# Side-chain swaps in a minibinder against a radical SAM protein

The target is a radical SAM protein from Eubacteriales.

Target sequence: MMITYEVGENLYINTTNRCSNACEFCIRTRQEGYGTANSLWLKEEPTKEEILEDILKRDLEKYPELVFCGFGEPFYRIDDILWVVKKLKETKLVTVRINTNGLGDLILGYRVSPKLEGIIDIVSISLNASNAKDYDAICHPEFGEQSFEAMLTFAKTAKEYVPLVIFSVVDVIGTEEIEACRRIAKDCGVEFRIRDEL

Starting binder: GMTEREIVKAMQRMAALLLRQMTRAREYASREAVIRNMKQAAAEYAADLKREHGLNPAKSRLVDQLVPKLIRFLTRIIFRGQ

The two are predicted to dock like this:
Amino acid sequence: MMITYEVGENLYINTTNRCSNACEFCIRTRQEGYGTANSLWLKEEPTKEEILEDILKRDLEKYPELVFCGFGEPFYRIDDILWVVKKLKETKLVTVRINTNGLGDLILGYRVSPKLEGIIDIVSISLNASNAKDYDAICHPEFGEQSFEAMLTFAKTAKEYVPLVIFSVVDVIGTEEIEACRRIAKDCGVEFRIRDEL
Amino acid sequence: GMTEREIVKAMQRMAALLLRQMTRAREYASREAVIRNMKQAAAEYAADLKREHGLNPAKSRLVDQLVPKLIRFLTRIIFRGQ
């Protein structure tokens, strides 16, 4: 069971296998491991205390970012994540990013962004499509076609509470779709980043 | 005076402010100018923190150790992919 793992220069934290999407680009459907982890499938969800303990075993001063990611959607565990990050920030200077599908409001049933203020530094949202129908067809969200607009609303709301909000796309979606997604990020007033497929 | 825990929290607040401000500044300023402005803002914040709270030498050294590390990491975050 791998709670923390290294990807590039950053430390990644894996908290849950639960996800609201079945994306065609998703790393969890294409391989078992990533970075220094042989497998990211958790045998059981760790407690918030176990997550904190595993993070503290690391030399945190070497990582520019601590990234909540893994195979699952971190917002299923957002209260535990916020607890962990608050504890870390009591004595450690860390910058924390959540990689998310952006559907936390739908997952939780309320506007979650105010809870992030002062705790989470960066929210990176997987956009990957430029309209609701394509998003639904690629990501297969359990909430259906309302998911795309909810994701955009989450981004606009999150930027009021979180220092940096990013829409991220994988480069394999193609040049036209990348540019359409870039315009969406600009219209929402959030940053835009392209990453390799994995 | 401030405790070490309070110093770390102050550094966290500075990091959040710089992350927001300097990411926005990329639209209107060169990479070199953004980095220079970030370093100056951090230095001013650090000097104000030491003075306003009367930090002893050990706590002042803690601030001086954290600032360059913060600048290095924020630069990587702000300009990732460039």
């Amino acid at each position: 069971m791998m709670i923390t793992y290294e990807v590039g220069e950053n430390l990644y934290i894996n908290t849950t296998n639960r996800c609201s999407n079945a994306c065609e680009f998703c790393i969890r459907t294409r391989q078992e491991g990533y970075g220094t982890a042989n497998s990211l499938w958790l045998k059981e969800e760790p407690t918030k205390e176990e997550i904190l303990e595993d993070i503290l075993k690391r030399d945190l001063e070497k990582y520019p970012e601590l990234v909540f990611c893994g195979f699952g959607e971190p917002f299923y565990r957002i209260d535990d994540i916020l607890w962990v990050v608050k504890k870390l920030k009591e004595t450690k200077l860390v910058t924390v990013r959540i990689n998310t599908n952006g559907l936390g409001d739908l997952i939780l049933g309320y506007r979650v962004s105010p809870k992030l203020e002062g705790i989470i530094d960066i929210v990176s949202i997987s956009l990957n499509a430029s309209n609701a129908k394509d998003y639904d067809a690629i990501c297969h969200p359990e909430f259906g076609e309302q998911s795309f607009e909810a994701m955009l609303t989450f981004a606009k709301t999150a930027k009021e509470y979180v220092p940096l909000v990013i829409f991220s796309v994988v480069d394999v979606i193609g040049t036209e779709e990348i540019e359409a997604c870039r315009r969406i990020a600009k219209d929402c007033g959030v940053e835009f980043r392209i990453r390799d497929e994995l | 005076g401030m405790t070490e825990r309070e110093i770390v929290k102050a550094m966290q607040r500075m990091a959040a402010l710089l992350l927001r401000q300097m990411t926005r500044a990329r639209e209107y300023a060169s990479r070199e100018a953004v980095i220079r402005n970030m370093k100056q803002a951090a230095a001013e914040y650090a000097a104000d923190l030491k003075r306003e709270h009367g930090l002893n030498p050990a706590k002042s050294r803690l601030v001086d150790q954290l600032v360059p590390k913060l600048i290095r990491f924020l630069t990587r975050i702000i300009f990732r992919g460039q």

All structures and binding changes here come from computed predictions of each variant's interface, not from measurements.

## Q to A at position 12

The binder's Q12, on helix 1, lies against target K89 and L93 and hydrogen-bonds to the backbone of K92. Swapping it for alanine is predicted to destabilize the complex severely, so the starting design remains the current lead. The mutant cannot be placed reliably on the target, probably because a methyl group supplies neither the hydrogen bond nor much of the packing.

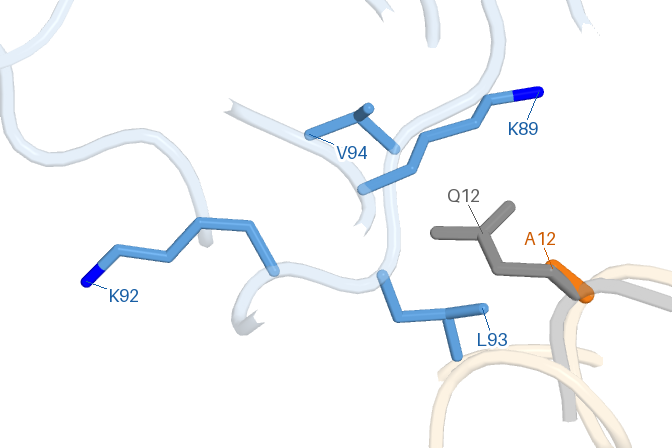
Q to A at position 12 near target K89, K92 and L93, with the old side chain gray, the new one orange and target residues blue. Dashes in these pictures mark polar contacts in a single prediction; the text counts only contacts that most of the models share.

## R to F at position 5 and R to K at position 80

Binder R5, on helix 1, forms a salt bridge with target E90. Binder R80, in a loop, pairs with target E65 near the positive R97 and R193. The predicted call is reduced binding, and both swaps are dropped. F5 still touches E90 and K80 stays near R97, but both salt bridges are gone, and either loss could be responsible.

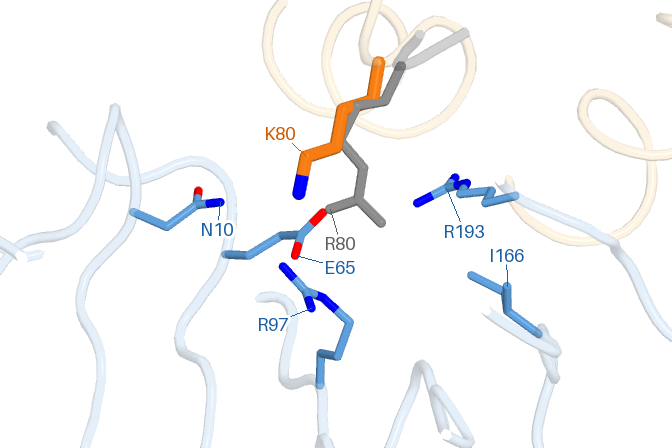
R to K at position 80, with target E65, R97 and R193.

## R to E at position 80

This swap reverses the charge that binder R80 presents to target E65. Relative to the current lead, predicted affinity is about the same, and arginine stays. E80 loses the salt bridge and sits near the target's negative E9. That bridge therefore looks dispensable, which casts suspicion on position 5 in the previous mutant.

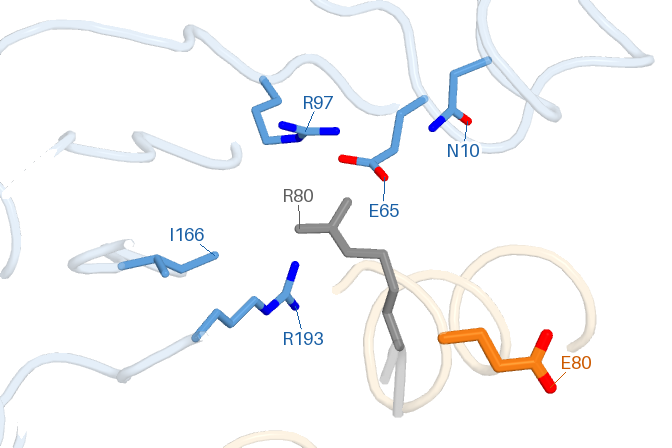
R to E at position 80, with target E65, R97 and R193.

## M to Y at position 11

Binder M11 rests against target L93, as do L66 and L70 from the binder's helix 3. With tyrosine, modelled affinity declines steeply, and the swap is discarded. Y11 only grazes L93, and both binder leucines lose their hold on it. A rigid ring with a polar hydroxyl may fit poorly in this hydrophobic cluster.

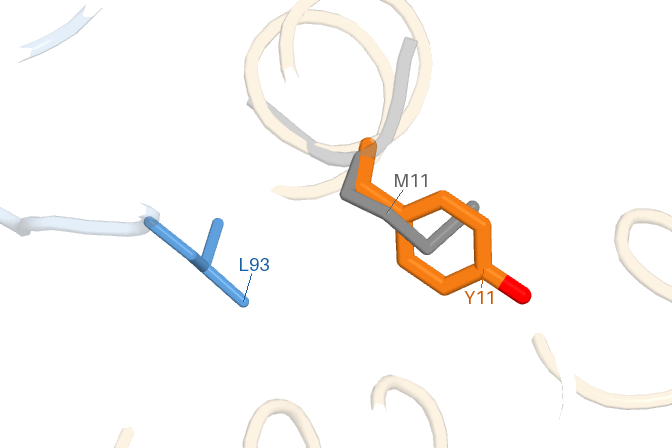
M to Y at position 11, beside target L93.

## R to K at position 76

On helix 3, binder R76 makes a salt bridge with target E9. Lysine is predicted to stabilize the complex, and this mutant becomes the current lead. K76 keeps the bridge and also packs against E9, suggesting that the slimmer side chain brings the same charge with a closer fit.

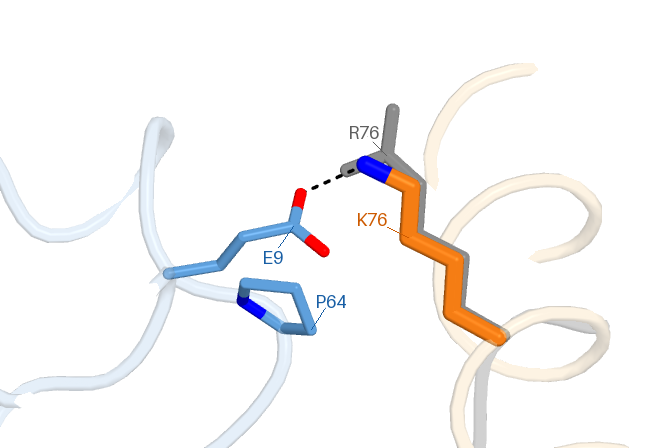
R to K at position 76, with target E9 and P64.

## K to L at position 69

Binder K69, also on helix 3, pairs with target E61. The prediction for leucine is greatly reduced binding, so lysine stays. L69 touches E61 without balancing its charge, while binder M11 loses target L93 and binder R20 loses its hydrogen bond to the backbone of target K159. Pressing a hydrophobic group against a carboxylate may unsettle the wider interface.

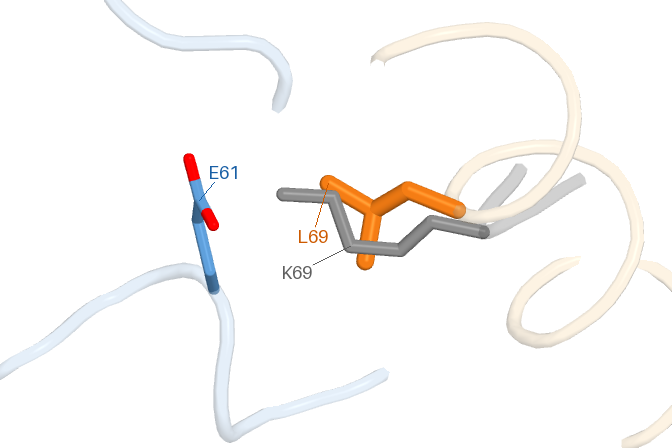
K to L at position 69, beside target E61.

## K to M at position 9

The binder's K9, on helix 1, only brushes target K89. With methionine, computed affinity is essentially maintained, and the current lead stands. M9 makes glancing contact with target K89 and E90, apparently too little to matter in this setting.

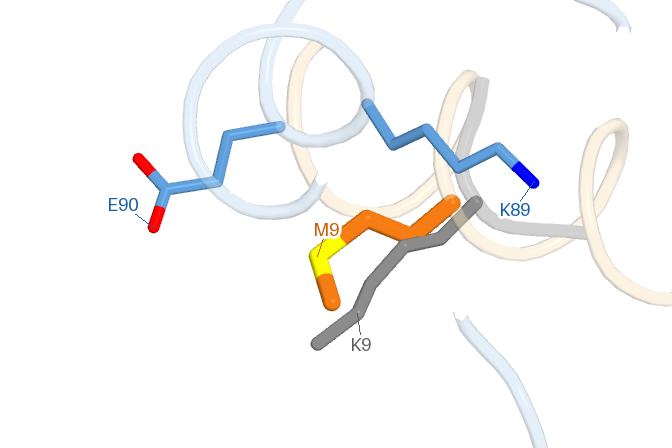
K to M at position 9, with target K89 and E90.

## L to R at position 66 and F to L at position 73

Binder L66 touches target L93, and binder F73 spreads across target E61, K62, Y63 and P64. Predicted affinity falls below that of the current lead, and neither swap is kept. R66 still reaches L93, but L73 retains only P64. Binder I77 picks up P64 too, while binder R20 loses its bond to target K159. Losing the ring's broad coverage is a plausible cause, though a new charge beside L93 could also contribute.

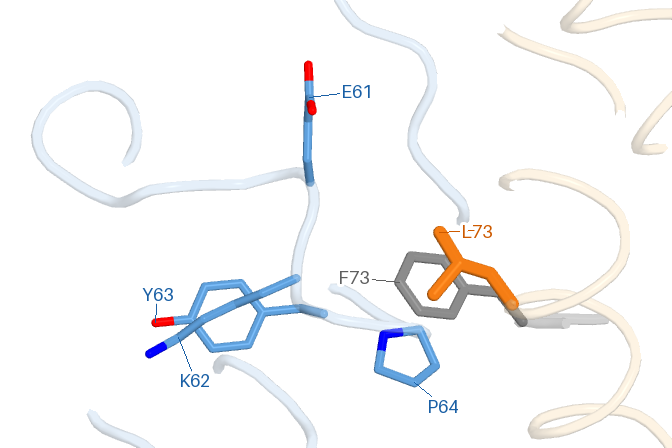
F to L at position 73, with target E61, K62, Y63 and P64.

## L to V at position 19 and R to K at position 20

On helix 1, binder L19 nestles among target D121, I122, P163 and L164. Its neighbour R20 touches P163 and hydrogen-bonds to the target backbone at K159 and V162. Together the swaps strongly destabilize the modelled complex and are discarded. No dependable binding orientation emerges. Valine, shorter and less suited to helices, may fail to fill the leucine's site, but this mutant cannot separate the two effects.

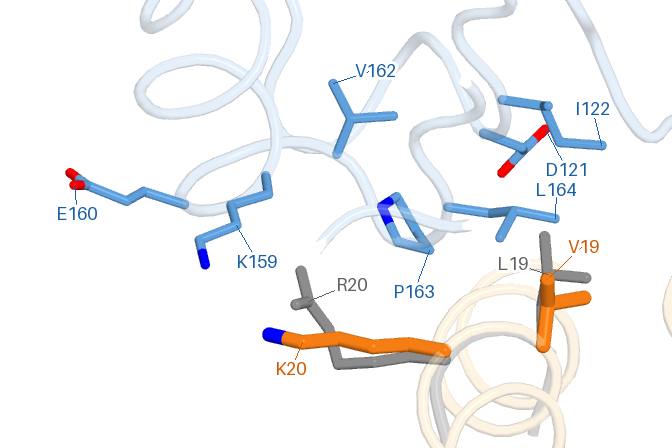
L to V at position 19 and R to K at position 20, overlaid on the earlier pose, with target D121, I122, K159, P163 and L164.

## K to E at position 9 and K to N at position 69

Binder K9 skims target K89, while binder K69 holds the salt bridge to target E61. The predicted call is no real change in binding, and the current lead stays. The new glutamate hardly touches K89, and N69 only grazes E61. Unless the swaps offset each other, that bridge is expendable, and the earlier trouble at position 69 probably comes from leucine itself.

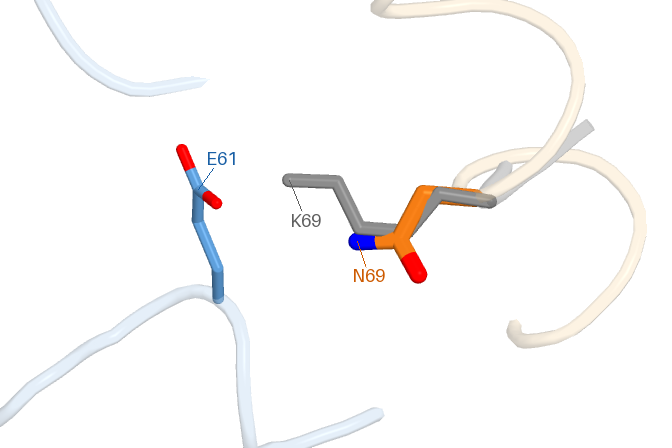
K to N at position 69, beside target E61.

## E to Q at position 27 and K to R at position 76

Binder E27 sits near the like charge of target E191, and binder K76 packs and pairs with target E9. Expected affinity decreases relative to the current lead, so both swaps are dropped. Q27 gains a hydrogen bond to E191, but R76 makes only faint contact with target E9 and P64. This fits the earlier preference for lysine at 76, although the effect of Q27 alone is unknown.

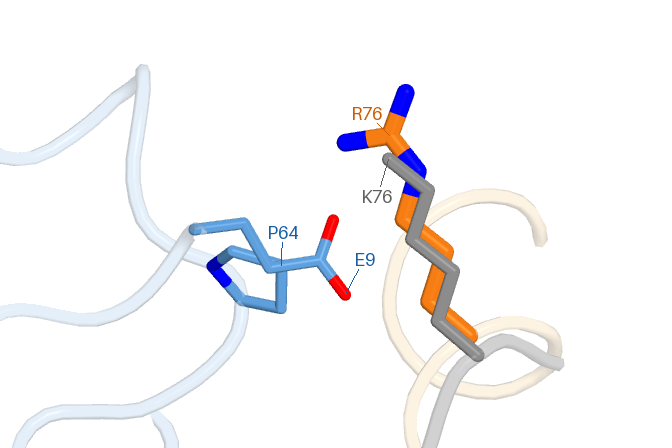
K to R at position 76, with target E9 and P64.

## Q to W at position 12 and L to V at position 66

Binder Q12 bonds to the backbone of target K92 and touches K89 and L93, sharing L93 with binder L66. Predicted affinity shows a large decline, and the mutant is set aside. It has no trustworthy pose from which to read contacts. Tryptophan is probably too bulky for the glutamine's site, though valine may add to the loss.

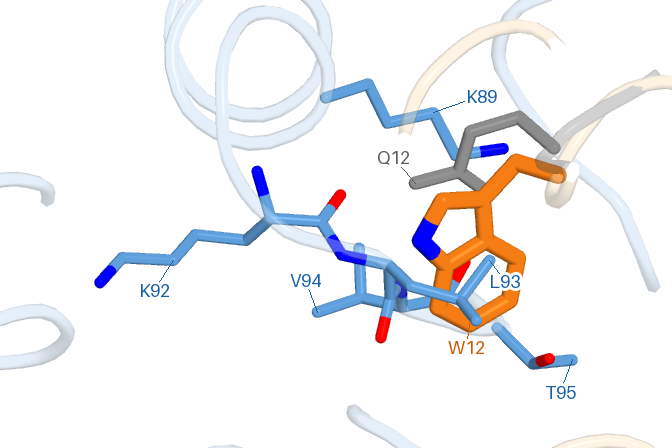
Q to W at position 12, overlaid on the earlier pose, with target K89, K92, L93 and V94.

## R to K at position 20 and L to A at position 70

Binder R20 bonds to the backbone of target K159 and V162 and leans on P163, while binder L70 touches target L93. The pair is predicted to stabilize the complex, and the mutant becomes the current lead.

K20 keeps only the P163 contact, and A70 scarcely reaches L93. Elsewhere, binder K69 gains a hydrogen bond to the L93 backbone, binder I77 gains target P64, and binder F73 loses target K62. The local losses do not explain the gain, though smaller side chains may let helix 3 settle differently. Since K20 is tolerated here, valine at 19 is the likelier culprit in the earlier pair.

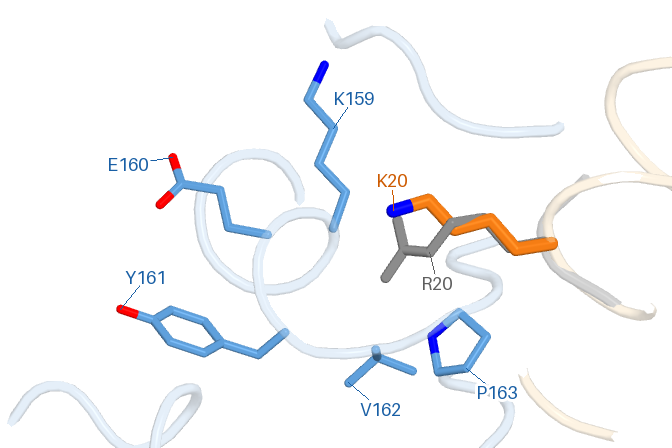
R to K at position 20, with target K159, V162 and P163.

## P to K at position 68 and Q to R at position 82

Neither binder P68, in helix 3, nor Q82, at the chain's end, touches the target consistently. The prediction is essentially unchanged binding, and the swaps are not kept. Both new side chains also lack lasting contacts, which probably explains the result. Binder K69 gains packing against target L93, and binder R80 against target R193, without evident benefit.

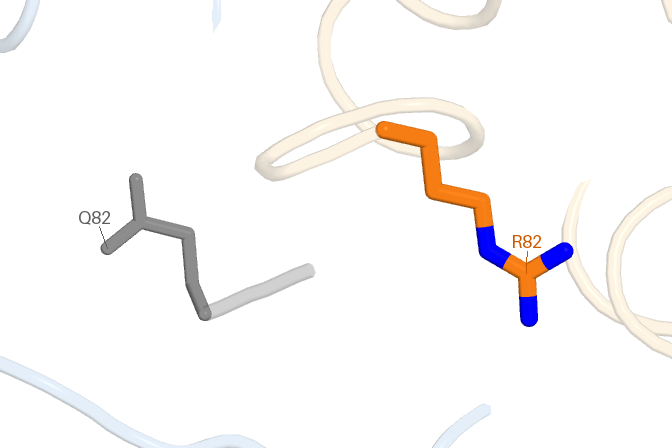
Q to R at position 82, with the old binder overlaid on the new pose and no target residue near enough to draw.

## K to M at position 9 and Q to N at position 12

Binder K9 lightly touches target K89, while binder Q12 packs against K89 and L93 and bonds to the K92 backbone. Predicted affinity increases, making this mutant the current lead. N12 keeps the packing and hydrogen-bonds to the target backbone at K89, K92 and V94, and binder M9 and V8 both settle against target E90. The shorter amide seems to match this stretch of backbone better. Methionine alone is neutral in an earlier background, which points toward N12, but the two may cooperate.

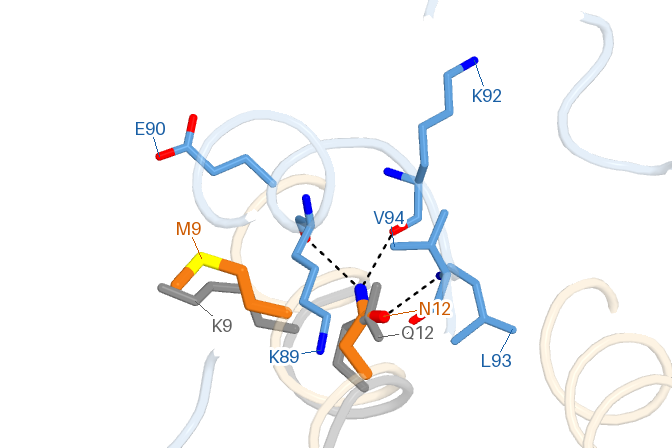
Q to N at position 12 and K to M at position 9, with target K89, E90, K92, L93 and V94.

## M to F at position 11 and E to D at position 27

Binder M11 now only grazes target L93, and binder E27 remains near target E191. Modelled affinity shows no real departure from the current lead, which is retained. F11 touches L93 just as lightly, and D27 preserves the like-charge pairing. The contrast with tyrosine at 11 may reflect the missing hydroxyl, or extra room now that position 70 is alanine.

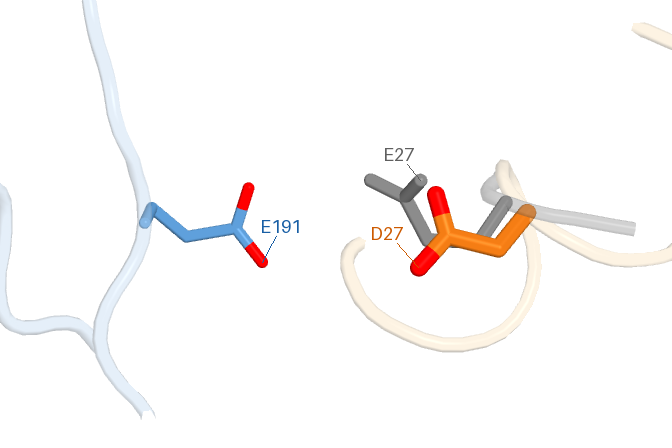
E to D at position 27, beside target E191.

## N to W at position 12

Binder N12 hydrogen-bonds to the backbone of target K89, K92 and V94. Tryptophan is predicted to destabilize the complex greatly, so asparagine stays. W12 lies against target K89, G118 and I119 and bonds to D121, but the backbone bonds vanish. Binder V8 and M9 also lose target E90, and binder L19 loses D121. The large ring seems to make its contacts at the cost of displacing helix 1.

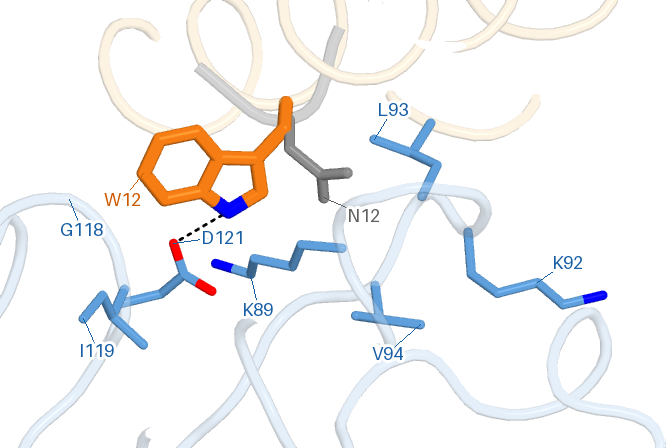
N to W at position 12, with target K89, K92, V94, G118, I119 and D121.

## What the predictions favor for this target

The best design carries K to M at position 9, Q to N at position 12, R to K at position 20, L to A at position 70 and R to K at position 76. Its interface is confidently modelled, and its predicted binding is far better than the starting design's.

Final binder: GMTEREIVMAMNRMAALLLKQMTRAREYASREAVIRNMKQAAAEYAADLKREHGLNPAKSRLVDQLVPKAIRFLTKIIFRGQ

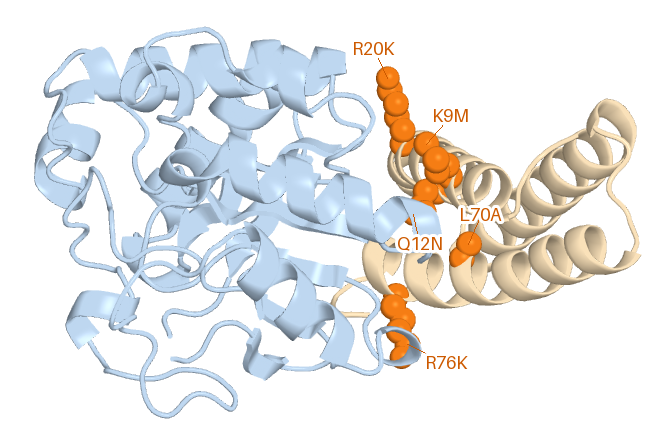
The whole final complex, with the target pale blue, the binder pale orange and side chains that differ from the start as orange spheres.

On binder helix 1, the predictions favor a compact amide at position 12, able to hydrogen-bond to the target backbone from K89 to V94. They also appear to favor leucine at 19, against target I122 and L164, and arginine at 5, opposite target E90, although both inferences rest on paired swaps. Binder V8 and M9 add packing around E90.

On helix 3, they favor lysine over arginine at 76, facing target E9, and probably an aromatic ring at 73 to cover target E61, Y63 and P64. Alanine at 70 and lysine at 20 are favored as a pair. The salt bridges from binder positions 69 and 80 seem less important, and the swaps at 68 and 82 make little difference.

The clearest things to avoid are alanine or tryptophan at 12, tyrosine at 11 and leucine at 69. An added contact does not by itself improve predicted binding, so each swap is best judged by whether both helices stay seated on the target.